# A three-helix minibinder against a Rhodoferax cyclic nucleotide-binding domain

The starting design was a 79-residue minibinder set against a largely helical face of a cyclic nucleotide-binding domain-containing protein from Rhodoferax.

Target sequence: MNSHFAELEPDVEPLGNVKDFVNEFISAVSAGTLLEGFTRRETLLLSGYLECFGVPRHATVLREGDESDFFAILVTGGAVITKLHDGAQKMICAINPGDLIGEMSMIDGQKRFASCITTVPSDFAVLTYDKFKALLADHPRLSNKVLLALLHTTTSRLSRATKELLPNLADFGFV

Starting binder sequence: SFRFTAAQYKALKQIAKLLGISLSEFLRRFLSFIDGMMKLVNDPETKKELEKLYKQFKKLADAVEKAGEEEFSYDDFLQ

In silico complex, binder last:
Amino acid sequence: MNSHFAELEPDVEPLGNVKDFVNEFISAVSAGTLLEGFTRRETLLLSGYLECFGVPRHATVLREGDESDFFAILVTGGAVITKLHDGAQKMICAINPGDLIGEMSMIDGQKRFASCITTVPSDFAVLTYDKFKALLADHPRLSNKVLLALLHTTTSRLSRATKELLPNLADFGFV
Amino acid sequence: SFRFTAAQYKALKQIAKLLGISLSEFLRRFLSFIDGMMKLVNDPETKKELEKLYKQFKKLADAVEKAGEEEFSYDDFLQ
């Protein structure tokens, strides 16, 4: 599988397609909001587009300023989002199983907004840009659900980072 | 017609400060994200709702940029 995810760290271990362990995937990310409202069939379809990778502790999974070609879902372990500020890396928020990384950059085509660094050995389910384009073509209705889930999860993550609520999507007429 | 609350505005300012960028820069990045989603969504009703969201963020972003972040008054903007 050609993924820039695997190119960031030398010790990244391919763990296989998520479709082969979908029950474990669902259980691991159930604390998050990504799969809210998804049926089991929709989750199975989505899982076929995801490849899972094991990453050691203290690994850089995303680097601020890099080009965008994937997003990832933290399945096990933990990571932090950091941003360079006044010459030092500043922690923005913690990442827990079910959280996304890299979705903003993949959607808008701009460089990585921040870095993501693991704090313990972690597994990530990765959706490459090529696989995302295939999902859009193959499953239009599911891809709409995925896009809305990306927006919801992103706003929830930012709210947690500030410890204040961001604008509710319902206030903007999404639901 | 503006949908943001004072609490929501404060949260956006705090996020921008945490990220080390101006509120205007953060709002423009979020507008880019919404625009990217509108280009990808194939459901007309969902696209229409994203367009409404885009316009609301754009109104705030334009107002903050015109006034300057340090001089911007959210209470004045609401009037």
């Amino acid at each position: 599988m050609n993924s820039h995810f695997a190119e960031l760290e030398p010790d990244v271990e391919p763990l296989g397609n998520v479709k082969d362990f979908v029950n474990e995937f669902i259980s691991a990310v159930s604390a998050g909001t990504l799969l809210e409202g998804f049926t089991r069939r929709e989750t199975l379809l989505l899982s076929g587009y995801l490849e899972c990778f094991g990453v050691p502790r203290h690994a850089t999974v995303l680097r601020e300023g890099d080009e965008s070609d994937f997003f990832a879902i933290l399945v096990t372990g933990g990571a932090v989002i950091t941003k360079l500020h006044d010459g030092a890396q500043k922690m923005i928020c913690a990442i827990n199983p079910g959280d996304l990384i890299g979705e903003m950059s993949m959607i808008d085509g701009q460089k990585r907004f921040a870095s993501c660094i693991t704090t313990v050995p972690s597994d990530f389910a990765v959706l490459t840009y090529d696989k995302f384009k295939a999902l859009l073509a193959d499953h239009p209705r599911l891809s709409n659900k995925v896009l809305l889930a990306l927006l919801h999860t992103t706003t929830s993550r930012l709210s947690r980072a500030t410890k204040e609520l961001l604008p509710n999507l319902a206030d903007f007429g999404f639901v | 017609s503006f949908r943001f609350t004072a609490a929501q505005y404060k949260a956006l300012k705090q996020i921008a400060k945490l990220l080390g960028i101006s509120l205007s820069e953060f709002l423009r990045r979020f507008l880019s994200f919404i625009d990217g989603m509108m280009k990808l969504v194939n459901d007309p009703e969902t696209k229409k709702e994203l367009e409404k969201l885009y316009k609301q963020f754009k109104k705030l972003a334009d107002a903050v940029e015109k006034a300057g972040e340090e001089e911007f008054s959210y209470d004045d903007f609401l009037q």

The binder's first helix lay along target Ile92, Leu158 and Thr162. Its second faced Ile107, Leu147 and Leu151, with polar contacts around Asp108, and its third met Phe172 and Phe174. Throughout, residues numbered up to 79 belong to the binder and higher numbers to the target.

All structures and binding effects here are model predictions, not experimental findings. Each variant was compared with its parent, the best design up to that point.

## Gly20 to Asp, Ser32 to Asp

Gly20 grazed target His85, while Ser32 packed against Asp108 and hydrogen-bonded to Gln110. The pair was predicted to be neutral and was not kept. The pose shifted, and Asp20 brushed Lys83 and His85. Asp32 held Gln110 but left Asp108, perhaps through charge repulsion.

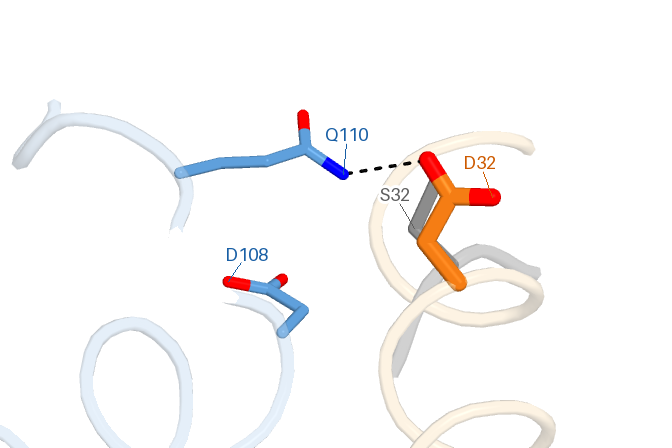
Ser32 to Asp beside Asp108 and Gln110, with the old side chain gray, the new one orange and target residues blue. Throughout, dashed lines are the polar contacts of just the one model drawn; the text goes by what most predictions agree on, which may be fewer bonds.

## Gln14 to Ala, Met37 to Leu

Gln14 hydrogen-bonded to target Glu164, and Met37 rested on Leu147 and Leu151. These substitutions were computed to be favorable, giving a new parent. Ala14 packed against Thr162, and Leu37 added Ile107 to methionine's contacts. Branched leucine may fit this hydrophobic patch better, though either change could be responsible.

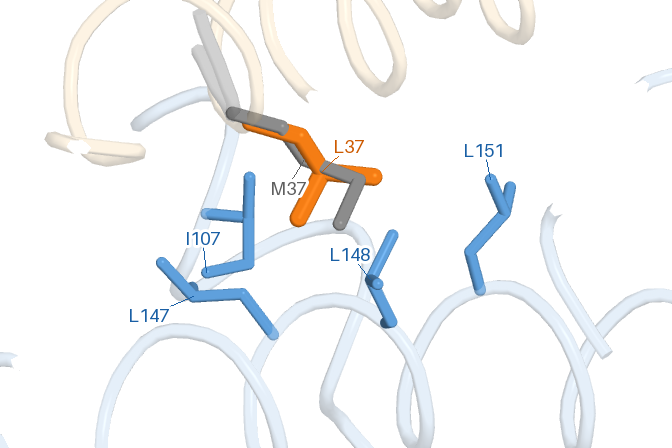
Met37 to Leu, with target Ile107, Leu147 and Leu151.

## Gly20 to Glu, Leu40 to Gly, Glu49 to Trp

Gly20 lay at the edge of target His85, Leu40 packed against Phe132 and Leu147, and Glu49 against Phe174. The combination was predicted to be strongly deleterious, and no reliable pose emerged. Glycine at 40 is a plausible cause, since it removes hydrophobic packing and tends to destabilize helices.

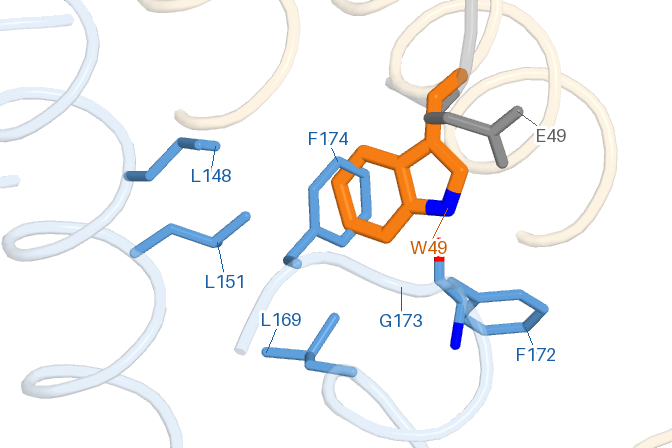
Glu49 to Trp, laid onto the parent's pose near target Leu148, Phe172 and Phe174.

## Phe33 to Leu, Leu37 to Pro

Phe33 sat among target Glu103, Met104, Ile107, Leu151 and Thr154, with Leu37 a turn away on Ile107, Leu147 and Leu151. Replacing both was computed to be highly unfavorable, leaving the binder's placement uncertain. Proline probably disrupted the helix, and leucine may have underfilled the ring's pocket.

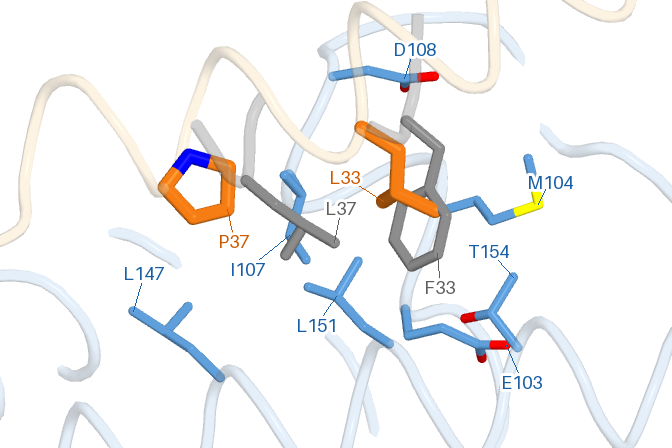
Phe33 to Leu and Leu37 to Pro, with target Met104, Ile107, Leu147 and Leu151.

## Lys10 to Tyr, Phe33 to Leu, Val41 to Ile

Lys10 skimmed target Glu164, Phe33 occupied its pocket, and Val41 touched Leu147. The prediction was strongly deleterious, again without a dependable pose. This failure needed no proline, which strengthened the suspicion about Leu33 without isolating it.

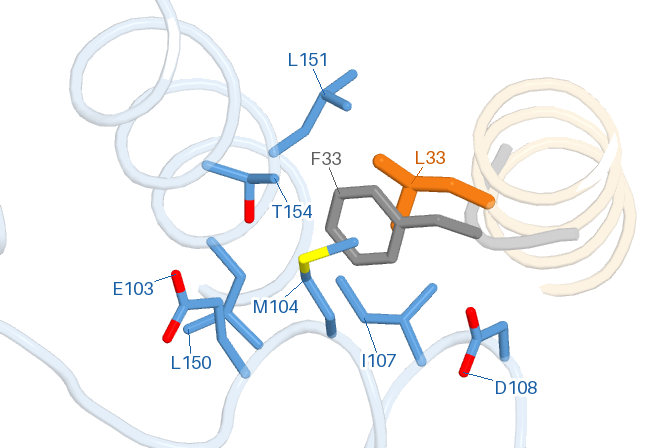
Phe33 to Leu among target Met104, Ile107, Leu151 and Thr154.

## Ala11 to Val, Leu18 to Phe, Phe33 to Trp

Ala11 contacted target Glu164, Leu18 contacted Ile92, and Phe33 lay between Met104 and Leu151. Enlarging all three was computed to be very unfavorable. The complex could not be modelled with confidence, so crowding is only a guess.

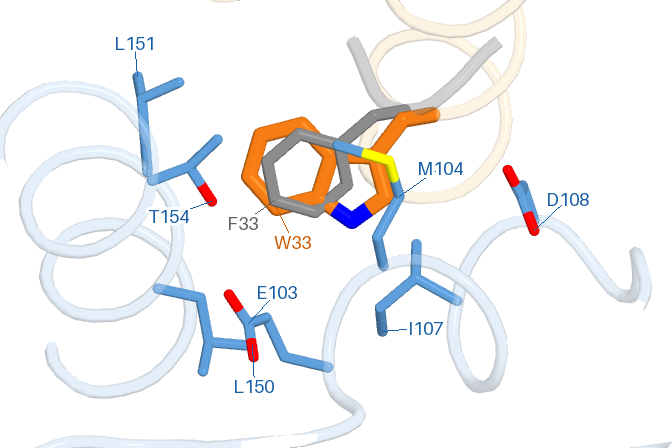
Phe33 to Trp, with target Glu103, Met104, Ile107 and Leu151.

## Gln8 to Thr, Glu49 to Lys

Gln8 lay against target Pro167 and Asn168, and Glu49 against Phe174. The predicted effect was neutral, so the parent stayed. Thr8 retained Pro167, while Lys49 only brushed Phe172 and Gly173. Tolerance of the charge reversal suggested that the acid at 49 contributed little.

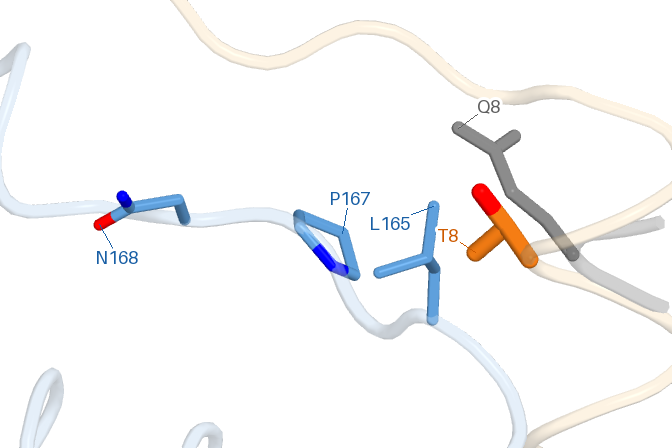
Gln8 to Thr near target Leu165, Pro167 and Asn168.

## Phe33 to Trp, Asp43 to Glu

Phe33 filled the pocket beside target Ile107, whereas Asp43 made glancing contact with Asn144. This variant was predicted to be strongly deleterious and yielded no trustworthy pose. Because the change at 43 was conservative, an oversized tryptophan is the likelier explanation.

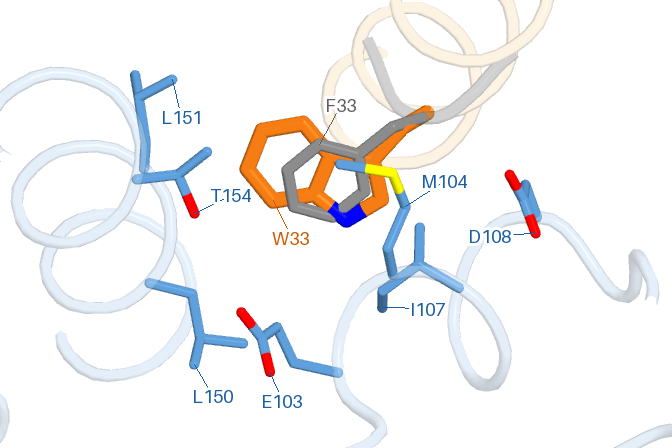
Phe33 to Trp beside target Ile107, Leu150, Leu151 and Thr154.

## Arg29 to Gln, Leu37 to Asn

Arg29 formed a salt bridge with target Asp108, hydrogen-bonded to the Lys111 backbone and packed against Gln110 and Phe113. Leu37 covered Ile107, Leu147 and Leu151. The result was computed to be highly unfavorable, with no well-defined pose. Losing the charge pair or placing an amide on a hydrophobic patch could each account for it.

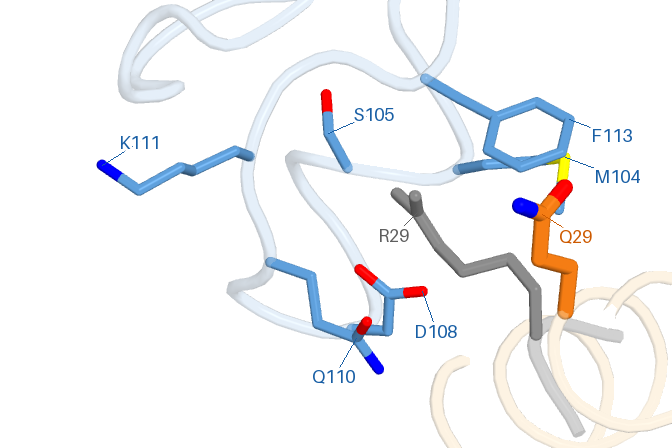
Arg29 to Gln, laid onto the parent's pose near target Asp108, Gln110, Lys111 and Phe113.

## Gln8 to Ile, Gln56 to Glu

Gln8 touched target Pro167 and Asn168, and Gln56 touched Phe172. Together the substitutions were predicted to be deleterious. Neither new residue kept a stable contact, and the pose shifted, suggesting a looser hold on the target's terminal loop.

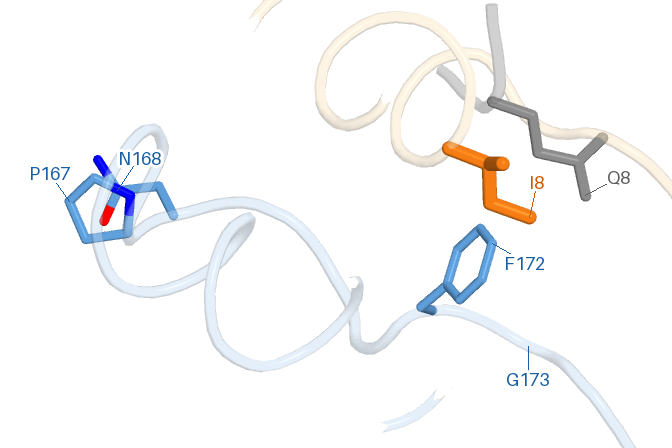
Gln8 to Ile near target Pro167, Asn168 and Phe172.

## Val41 to Ala, Glu49 to Tyr

Val41 rested on target Leu147, and Glu49 on Phe174. This pair was predicted to be beneficial and was carried forward. Tyr49 packed against Leu148, a natural partner for a ring. Ala41 made only light contact, but binder Leu40 gained Leu136, and Asn42 gained Pro140 and a hydrogen bond to Ser143. The smaller residue may have let this loop settle closer.

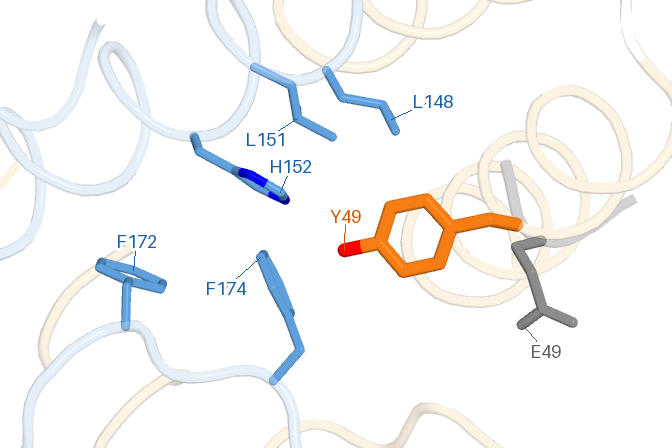
Glu49 to Tyr, with target Leu148, Phe172 and Phe174.

## Leu18 to Glu, Tyr49 to Ile

Leu18 packed against target Ile92, and Tyr49 against Leu148. The computed outcome was neutral, and the parent was retained. Glu18 traded its packing for a salt bridge with Lys90, while Ile49 touched Leu148 and Phe172. Both positions apparently had workable alternatives, unless opposing effects cancelled.

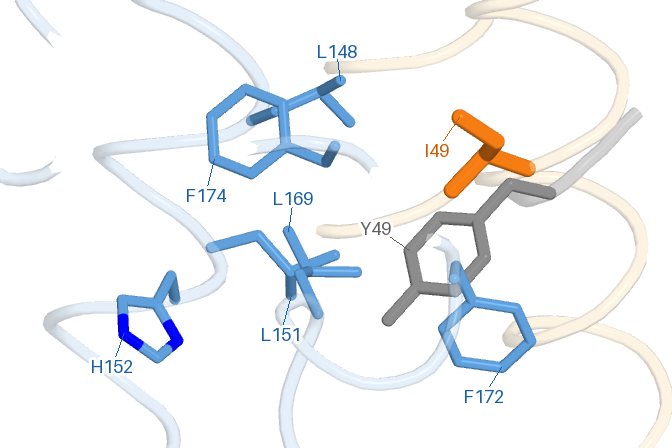
Tyr49 to Ile near target Leu148, Leu151 and Phe172.

## Leu12 to Val, Leu19 to Tyr

Leu12 grazed target Phe172, and Leu19 leaned on Lys83. The variant was computed to be favorable and became the parent. Val12 remained peripheral, near Leu166, but Tyr19 spanned Lys83, Ile92 and Phe113. The ring's broader coverage is the more likely source of the gain.

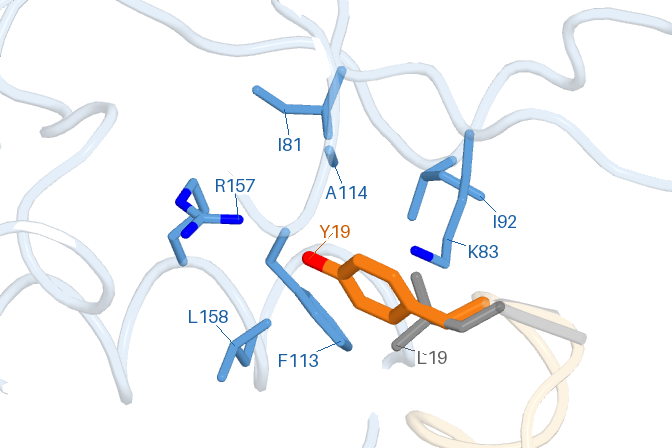
Leu19 to Tyr, with target Lys83, Ile92 and Phe113.

## Ala7 to Glu, Ala11 to Gly, Phe33 to Tyr

Ala7 had no lasting target contact, Ala11 skimmed Thr162 and nearby residues, and Phe33 sat in its pocket. The set was predicted to be beneficial, and all three were kept. Tyr33 preserved the ring's packing and hydrogen-bonded to Thr154 and the Leu150 backbone, so its hydroxyl seems well matched to the pocket.

Glu7 and Gly11 touched the target only lightly. However, binder Phe4 gained contact with Phe172 and Gln8 bonded to the Ala170 backbone, so the amino-terminal changes may share the credit.

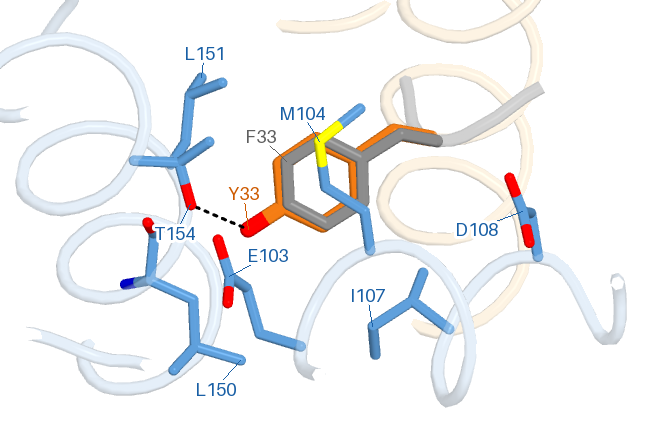
Phe33 to Tyr among target Met104, Ile107, Leu150 and Thr154.

## Leu18 to Ala, Tyr33 to Phe, Asp35 to Glu

Leu18 contacted target Ile92 and Leu165, Tyr33 bonded to Leu150 and Thr154, and Asp35 had no steady partner. The changes were computed to be unfavorable. Phe33 still packed but lost the hydrogen bonds, Ala18 lost Ile92, and Glu35 stayed unengaged. Either loss may have mattered, as may the release of Phe172 and Ala170 by binder Phe4 and Gln8.

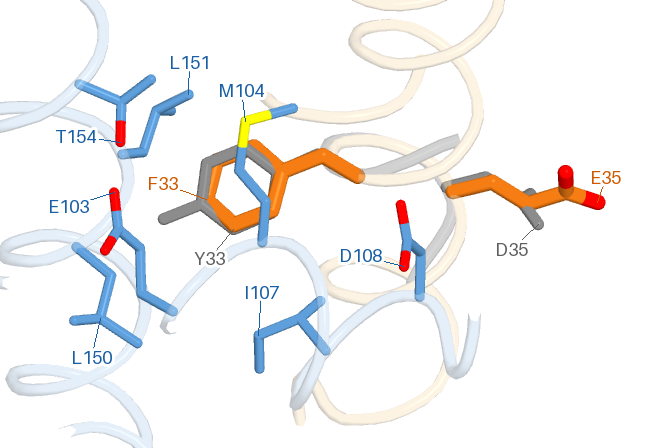
Tyr33 to Phe and Asp35 to Glu, with target Ile107, Leu150 and Thr154.

## Ile15 to Thr, Thr46 to Val

Ile15 packed against target Leu158, Ala161, Thr162 and Leu165, and Thr46 against Asn144 and Leu148. A deleterious effect was predicted. Val46 kept its neighbors and added Phe172, but Thr15 only brushed Leu158, and the Phe4 and Gln8 contacts were lost. Threonine was probably too small and polar for this patch.

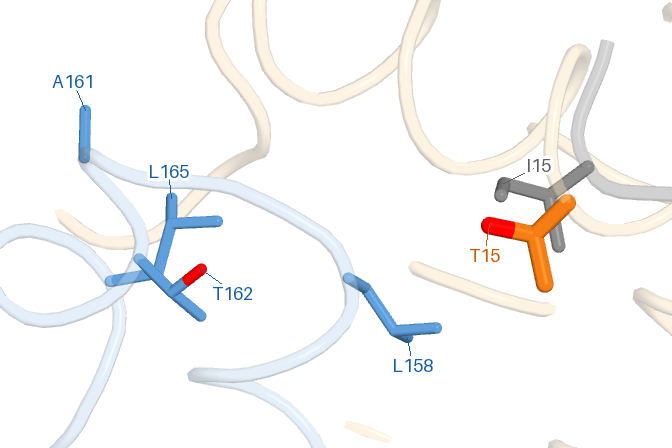
Ile15 to Thr, with target Leu158, Ala161, Thr162 and Leu165.

## Phe2 to Gln, Ser32 to Arg

Phe2 made no consistent target contact, while Ser32 touched Asp108 and hydrogen-bonded to Gln110. The pair was computed to be strongly unfavorable. Gln2 stayed off the target, and Arg32 merely packed against Gln110, forming no salt bridge with Asp108. Binder Phe4, Gln8 and Tyr49 also lost contacts with the terminal loop. Arginine may be too bulky here, but the local contacts do not explain so large a drop.

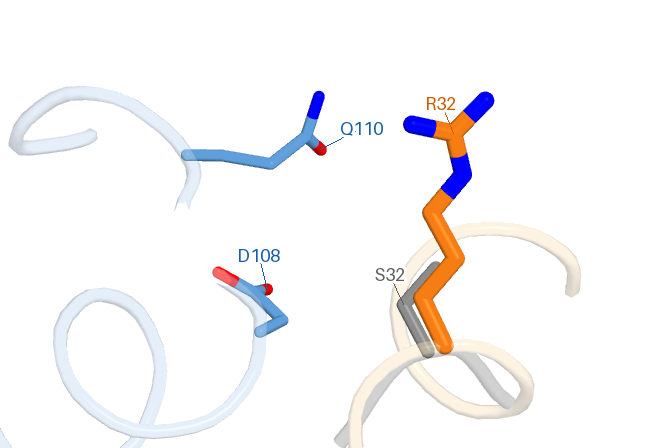
Ser32 to Arg beside target Asp108 and Gln110.

## Ile21 to Val, Thr46 to Val, Leu53 to Val

Ile21 touched target Phe113, Thr46 touched Asn144 and Leu148, and Leu53 touched Phe174. The three valines were predicted to be deleterious. Val21 and Val46 kept the same partners, but Val53 moved from Phe174 to Leu151, and Phe4 and Gln8 again let go. Shorter reach at 53, or valine's poor helix propensity, may be responsible.

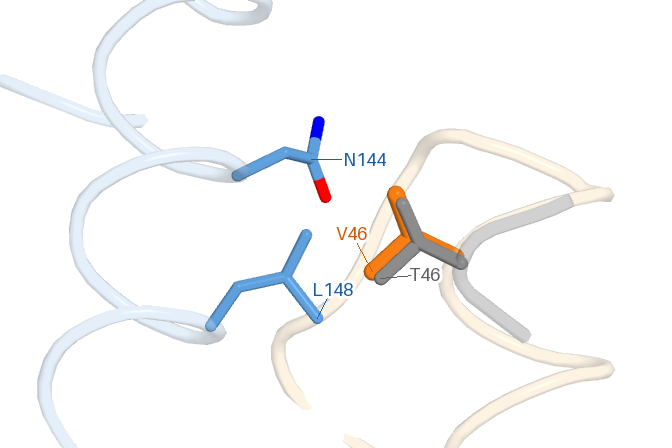
Thr46 to Val, with target Asn144 and Leu148.

## What the target wants from a binder

The best design carried Glu7, Gly11, Val12, Ala14, Tyr19, Tyr33, Leu37, Ala41 and Tyr49. It was predicted to be far more favorable than the start, with a confidently modelled interface.

Final binder sequence: SFRFTAEQYKGVKAIAKLYGISLSEFLRRFLSYIDGLMKLANDPETKKYLEKLYKQFKKLADAVEKAGEEEFSYDDFLQ

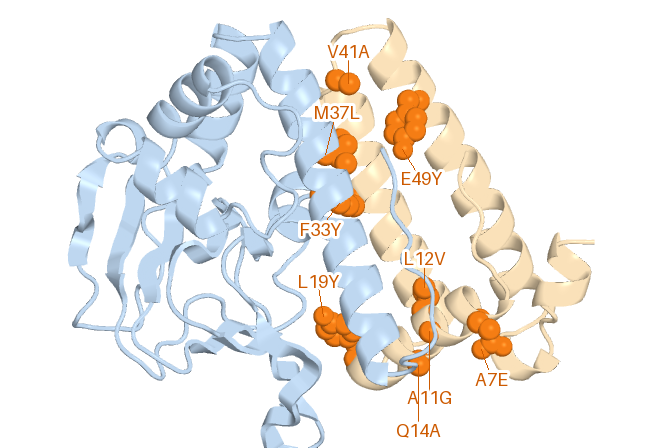
The final complex, with the target pale blue, the binder pale orange and side chains that differ from the start as orange spheres.

Because substitutions always came in groups, preferences at single positions are inferences. The predictions favor a core built on the second helix: tyrosine at 33 for both packing and hydrogen bonds, leucines at 37 and 40 for the patch around target Leu147, and Arg29 paired with Asp108. Small residues at 32 and 41 suit the edges, where binder Asn42 adds hydrogen bonds to Ser143 and Asn144.

On the flanks, the predictions favor isoleucine at 15 against target Leu158, tyrosine at 19 across Ile92 and Phe113, and tyrosine or isoleucine at 49 on Leu148. Binder Phe4, Gln8 and Leu53 hold the terminal loop, and every variant that lost the Phe4 and Gln8 contacts there was computed to be unfavorable.

The predictions argue against leucine or tryptophan at 33, proline or asparagine at 37, glycine at 40, glutamine at 29, arginine at 32, and shorter side chains at 15 and 53.